A phenylalanine side chain stands out from a strand of this target, a MORN repeat variant from Fibrobacter, amid glycines and serines, with arginines and a tyrosine nearby. An 80-residue minibinder meets this surface with its third and fourth helices. All structures and binding effects described here are computed predictions, however plausible, and none has been measured.

Target sequence: MKKIFAFFIFVLSQVQSWAASCPLSSYESRNAYDYSGARLICDYQNGVLRSRFLNNYTAGETTSIDYYPNGMPREYNFRGRNIGGGFYSENKKYNSSGMLISRSVLSGSSGYECSYVGRYRLRCLDYNSGDNYEESVEYVSQYEGN

Starting binder: MSRRELVEELIKAIEALAKRPGSREARRRIKELVEELGDRDVRELAELFLRSAGKHEPKALRRLANFIVSIFRSIARRSD

Predicted structure:
Amino acid sequence: MKKIFAFFIFVLSQVQSWAASCPLSSYESRNAYDYSGARLICDYQNGVLRSRFLNNYTAGETTSIDYYPNGMPREYNFRGRNIGGGFYSENKKYNSSGMLISRSVLSGSSGYECSYVGRYRLRCLDYNSGDNYEESVEYVSQYEGN
Amino acid sequence: MSRRELVEELIKAIEALAKRPGSREARRRIKELVEELGDRDVRELAELFLRSAGKHEPKALRRLANFIVSIFRSIARRSD
């Protein structure tokens, strides 16, 4: 098989794993679900979904989401590898209305964090240099659901 | 110590080093906990932090520490 065909199959497998979802309510404080190459853990408080953790151990990736009591995402974390095989992690924080308020990335030996200072403006801190800088951005996708 | 307990101790050491970047005790403790955990991602993140602790303004180092700690807490939630 050529690399392109194998890559396509791999991408489809990752999409299926990431489509897995937690029930919004449960009588139990924790449910776990096993899929081919992945495990999903759903944590509940007072019957309401409070966190979602997906371990895609075939891809070596994890995704976790915490939620506000109102069901909106509060914090998103992704951990995996960049193309060069180095560590990669992404963190996103949201307010209780579902708006993205900050995004941070570590990739290999570099990293940064950004927060909104205006409608389409970010203030970022580069972890390597310690410098602050500002960027203008296009529309940024805000919500990543269960 | 359990894996979860090791991660909590590592978080404490990271935060201690963020407060006192010159602390040789915090650096030694981080290295010890990293080796005991044996996790590649934990090691890479801790090494990044150790390299950064001697170079950055205190505020930038605190912010990096906060991000790294959030990753370690995510790792701890996967521990049995």

On binder helix 3, Asp41 forms a salt bridge with target Arg81, and Leu45 rests against target Phe87. On helix 4, Ile71 also touches that ring, while Phe67 lies across the target's strands. Binder His56 and Leu64 meet target Tyr127. Each design mutates the parent sequence, meaning the best binder so far.

## Design 1: positions 48 and 67

With leucine 48 to isoleucine and phenylalanine 67 to glutamate, predicted binding falls far below the parent's. Leu48 ordinarily touches target Ser109, and Phe67 covers target Ser89, Asn91, Ser104, Val105 and Leu106. The variant has no reliable pose, possibly because burying a carboxylate there is costly.

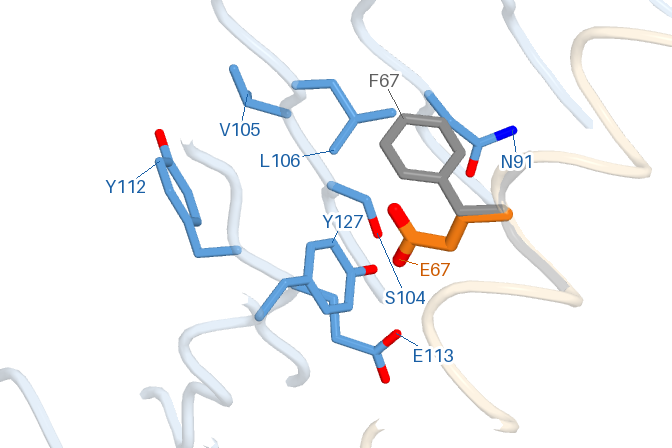
Phenylalanine 67 to glutamate, overlaid on the parent pose near target Asn91, Ser104 and Leu106, with the old side chain gray, the new orange and target residues blue. Only one of the repeated predictions is pictured each time, with dashes for its possible hydrogen bonds; the text goes by what most predictions agree on, which may be fewer bonds.

## Design 2: positions 45 and 67

Bearing leucine 45 to alanine and phenylalanine 67 to glutamine, the binder is predicted to bind much less strongly. Both original side chains contact target Leu106, and both replacements offer less nonpolar surface, which may explain why no convincing complex emerges.

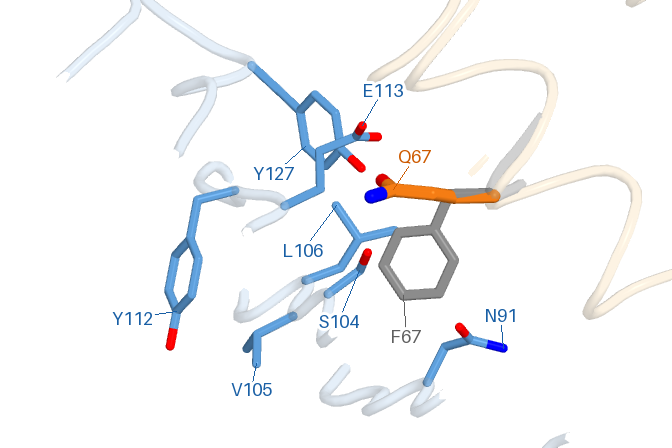
Phenylalanine 67 to glutamine, overlaid on the parent pose near target Asn91 and Leu106.

## Design 3: positions 40 and 67

After arginine 40 to aspartate and phenylalanine 67 to valine, modelled engagement fades sharply, leaving the binder's placement uncertain. Arg40, on helix 3, only grazes target Gly85, so the likelier cause is that valine cannot reach across the strands as phenylalanine does.

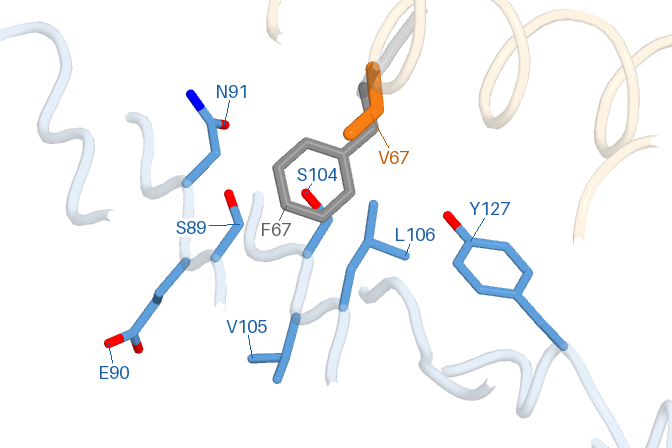
Phenylalanine 67 to valine, near target Ser89, Ser104 and Leu106.

## Design 4: positions 40 and 64

With arginine 40 to leucine and leucine 64 to histidine, the predicted grip is far worse, and no dependable pose appears. Besides changing the marginal Arg40, this puts a polar ring where Leu64 leans on target Tyr127, perhaps spoiling a hydrophobic contact.

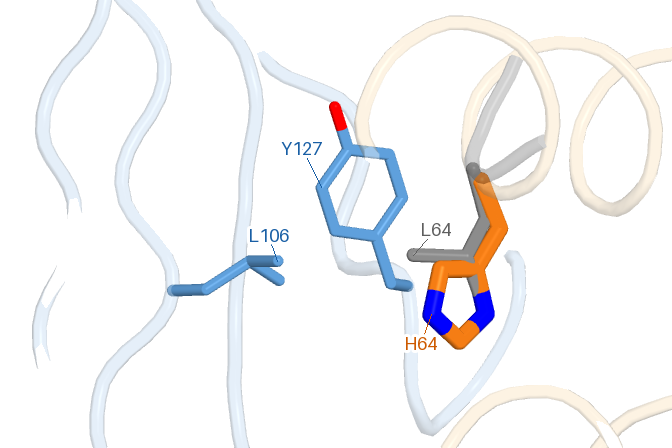
Leucine 64 to histidine, overlaid on the parent pose near target Leu106 and Tyr127.

## Design 5: positions 52 and 67

The variant with serine 52 to valine and phenylalanine 67 to arginine outperforms the parent in predicted binding. Ser52, on helix 3, has no steady partner, whereas Val52 reaches target Tyr127. Arg67 keeps contact with target Asn91 and Leu106 and adds hydrogen bonds to target Ser89 and Ser104, including the latter's backbone. Arginine plausibly suits this polar patch because its long stem packs while its tip donates hydrogen bonds, a reach that glutamate, glutamine and valine lack.

Elsewhere, Leu48 gains target Tyr127 and Arg51 bonds to target Asn128, although Arg63 loses its packing against target Glu113. Neither mutation can be credited alone, and both enter the parent sequence.

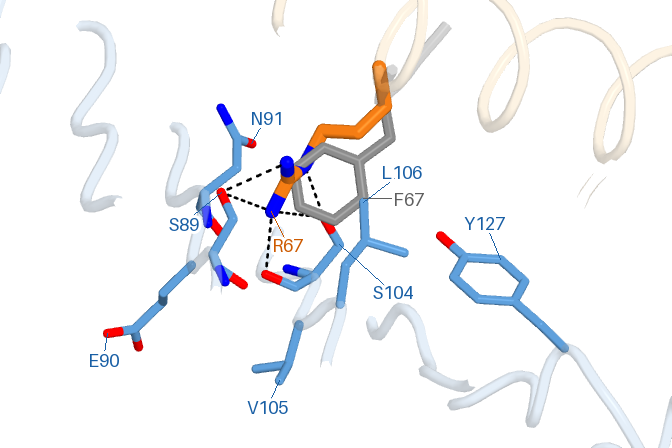
Phenylalanine 67 to arginine, near target Ser89, Asn91 and Ser104.

## Design 6: positions 63 and 78

Bearing arginine 63 to lysine and arginine 78 to lysine, both on helix 4, the binder is expected to bind much less strongly. Arg63 forms a salt bridge with target Glu113, which Lys63 scarcely reaches, and Lys78 still holds a positive charge near target Arg79. Arg51 also loses its bond to target Asn128, and Arg40 approaches the like-charged target Arg81. Conserving charge need not conserve contacts.

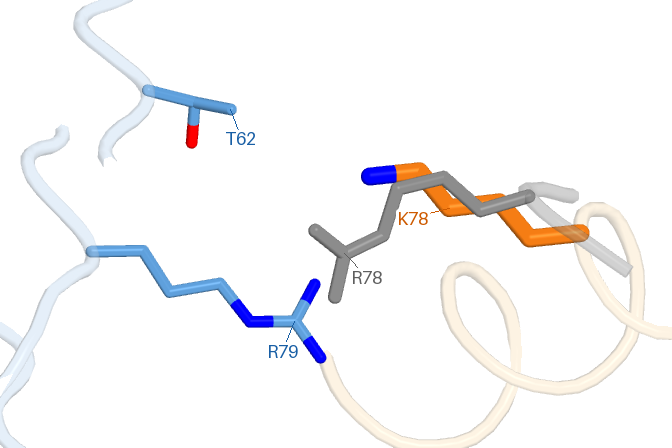
Arginine 78 to lysine, near target Thr62 and Arg79.

## Design 7: positions 51 and 71

After arginine 51 to asparagine and isoleucine 71 to valine, predicted engagement drops steeply. In the parent, Arg51 on helix 3 bonds to target Asn128 and the backbone of target Ser109, while Ile71 touches target Phe87. The shorter replacements may fall short, though there is no trustworthy pose to check.

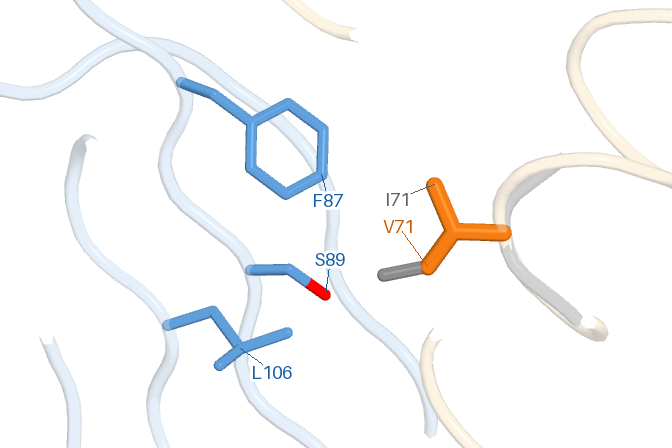
Isoleucine 71 to valine, overlaid on the parent pose near target Phe87 and Ser89.

## Design 8: positions 44 and 71

With glutamate 44 to arginine and isoleucine 71 to asparagine, the computed grip is far worse and the pose unresolved. Glu44, on helix 3, hydrogen-bonds to the backbone of target Phe87 and touches target Gly108. Arginine probably cannot replace that acceptor, and Asn71 would put a polar amide beside the target's ring.

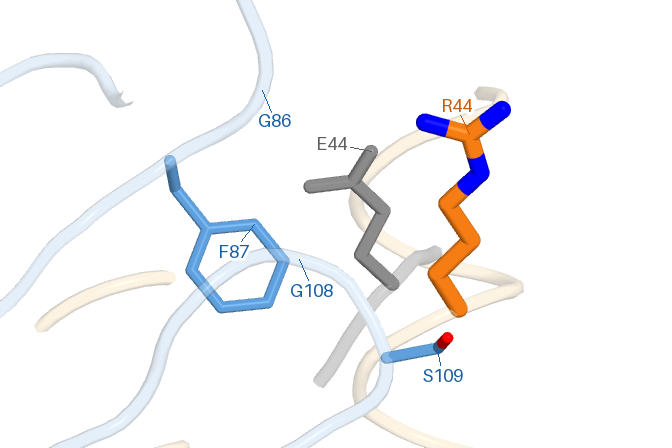
Glutamate 44 to arginine, near target Phe87 and Gly108.

## Design 9: positions 44 and 56

The variant with glutamate 44 to serine and histidine 56 to valine greatly underperforms the parent in predicted binding. His56, in a binder loop, lies against target Leu125 and Tyr127 and bonds to the tyrosine's backbone. Valine's side chain cannot hydrogen-bond, and serine may be too short to replace Glu44. No reliable complex results.

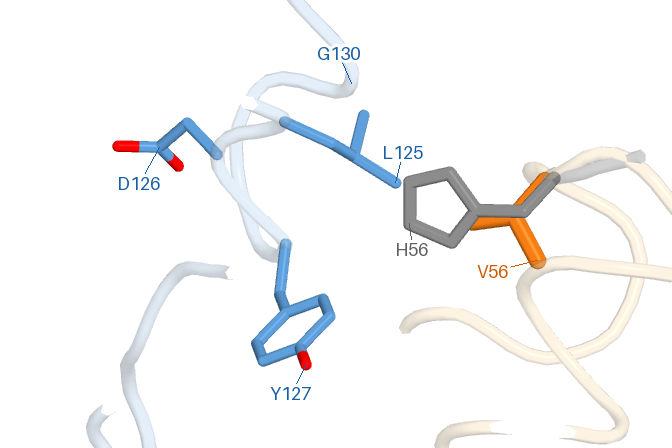
Histidine 56 to valine, overlaid on the parent pose near target Leu125 and Tyr127.

## Design 10: positions 41 and 71

Bearing aspartate 41 to glutamate and isoleucine 71 to tyrosine, the binder is predicted to bind less strongly. Both positions still touch target Phe87. Glu41 keeps the salt bridge to target Arg81 and adds one to target Arg79, which Tyr71 also contacts and hydrogen-bonds. Arg63 regains packing against target Glu113, while Leu48 loses target Tyr127. These mostly added contacts do not explain the decline.

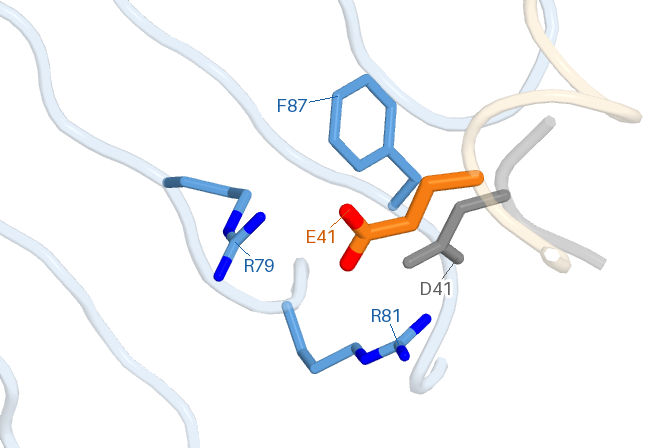
Aspartate 41 to glutamate, near target Arg79, Arg81 and Phe87.

## Design 11: positions 56 and 62

After histidine 56 to valine and arginine 62 to glutamate, modelled engagement weakens greatly, with no settled pose. Arg62, on helix 4, has no steady target contact, so suspicion falls on losing the histidine's hold on target Tyr127.

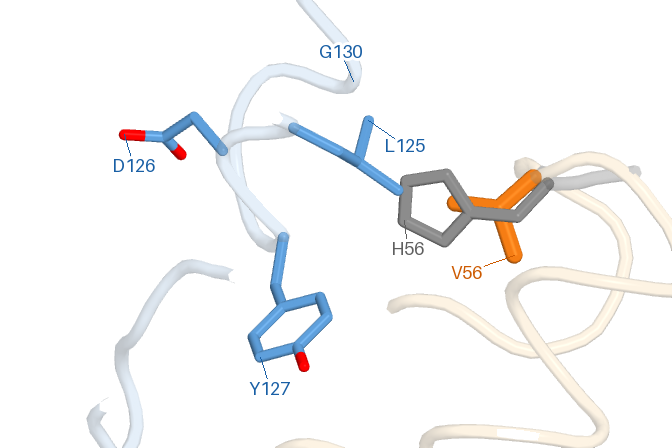
Histidine 56 to valine, overlaid on the parent pose near target Asp126 and Tyr127.

## Design 12: positions 40 and 51

With arginine 40 to leucine and arginine 51 to tryptophan, the predicted grip is far worse. Arg40 brushes the target's Gly84 to Gly86 loop, but Leu40 makes no steady contact. Trp51 rests against target Asn128 without arginine's hydrogen bonds. Perhaps as a result the binder shifts, parting Leu45 from target Leu106 and Leu48 from target Tyr127.

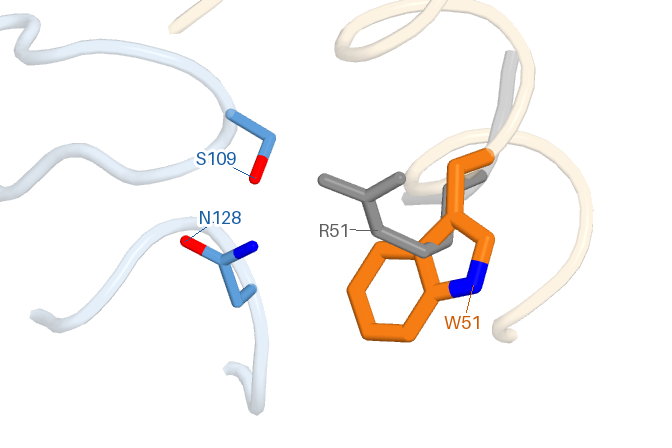
Arginine 51 to tryptophan, near target Ser109 and Asn128.

## Design 13: positions 44 and 56

The variant with glutamate 44 to leucine and histidine 56 to arginine trails far behind the parent in predicted binding and cannot be placed reliably. Leucine's side chain cannot bond to the backbone of target Phe87, and arginine may fit poorly where histidine's compact ring meets target Tyr127.

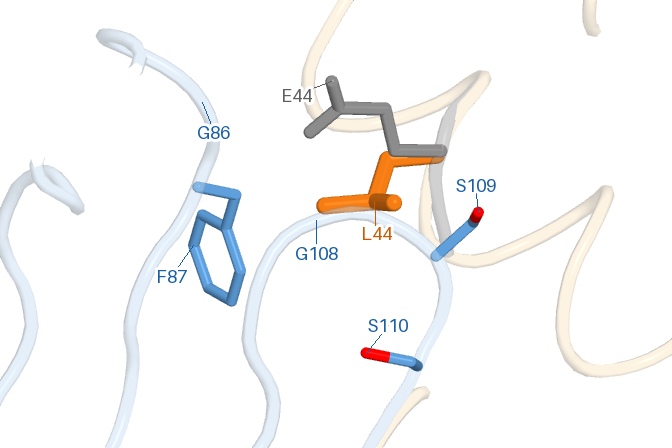
Glutamate 44 to leucine, near target Phe87, Gly108 and Ser109.

## Design 14: positions 45 and 67

Bearing leucine 45 to isoleucine and arginine 67 to aspartate, the binder is expected to bind far less strongly, and its pose is uncertain. Short, acidic aspartate probably cannot reproduce arginine's bonds to target Ser89 and Ser104. Isoleucine's branching may also disturb packing against target Phe87 and Leu106.

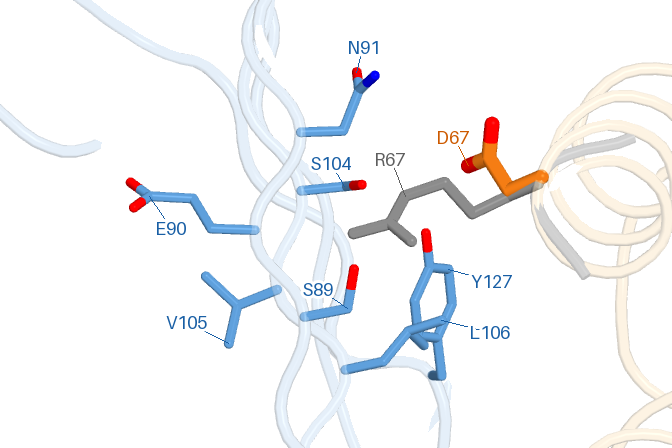
Arginine 67 to aspartate, near target Ser89, Asn91 and Ser104.

## Design 15: positions 45 and 78

After leucine 45 to proline and arginine 78 to aspartate, predicted engagement strengthens. Where Arg78 sits near the like-charged target Arg79, Asp78 forms a salt bridge with it. Pro45 keeps contact with target Phe87, though positions 45 and 67 both lose target Leu106. Glu44 gains packing against target Phe87, and Ile71 against target Ser89.

Turning repulsion into attraction is the simplest explanation, especially as proline usually strains a helix, but neither mutation is tested alone. Both enter the parent sequence.

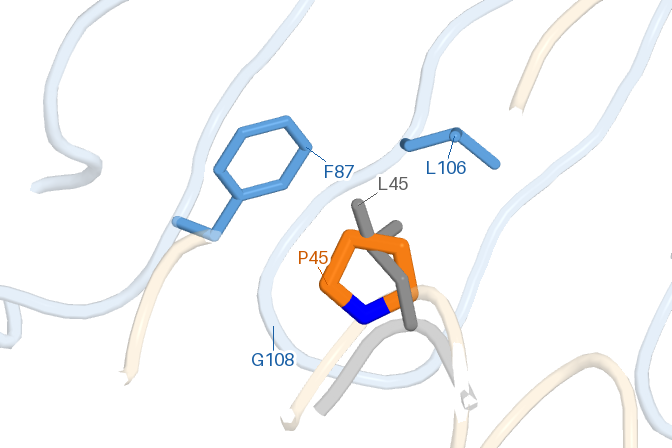
Leucine 45 to proline, near target Phe87, Leu106 and Gly108.

## Design 16: positions 51 and 64

With arginine 51 to leucine and leucine 64 to glutamate, the computed grip is far worse, and no credible pose emerges. Leucine cannot keep arginine's bond to the backbone of target Ser109, and glutamate likely suits the packing against target Tyr127 poorly.

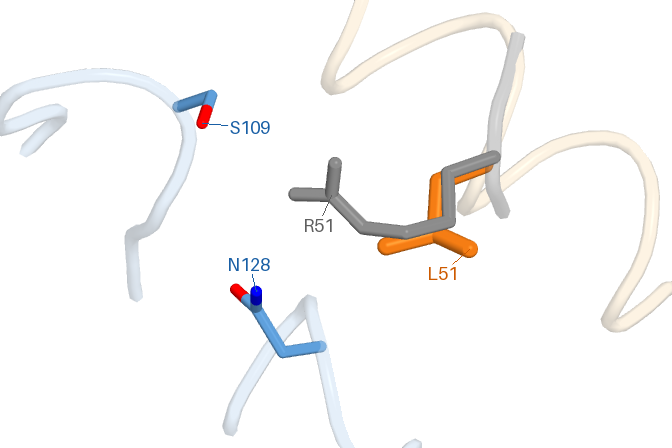
Arginine 51 to leucine, overlaid on the parent pose near target Ser109 and Asn128.

## What the target wants

Design 15 is the best overall and is predicted to bind far better than the start. It carries serine 52 to valine, phenylalanine 67 to arginine, leucine 45 to proline and arginine 78 to aspartate.

Final binder: MSRRELVEELIKAIEALAKRPGSREARRRIKELVEELGDRDVREPAELFLRVAGKHEPKALRRLANRIVSIFRSIARDSD

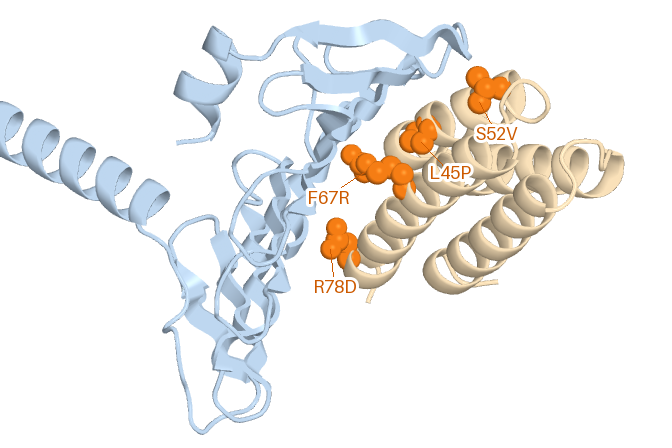
The final complex, with the target pale blue, the binder pale orange and side chains that differ from the start as orange spheres.

The predictions favor nonpolar packing on the target's two aromatic rings, with binder Pro45 and Ile71 against Phe87, and binder Leu48 and Leu64 against Tyr127. Val52 is retained, though it is not among the final contacts. They also favor side chains that hydrogen-bond to the target's backbone: Glu44, Arg51, His56 and Arg67, whose long reach serves target Ser89 and Ser104. Complementary charges complete the interface, with binder Asp41, Asp78 and Arg63 facing target Arg81, Arg79 and Glu113, respectively.

Because the mutations come in pairs, each single preference is an inference. With that caution, the predictions argue against shorter or acidic side chains at binder position 67, polar ones at 64, a positive charge at 78, and replacing Glu44, Arg51 or His56. Even conservative swaps at 63 and 71 accompany large predicted losses.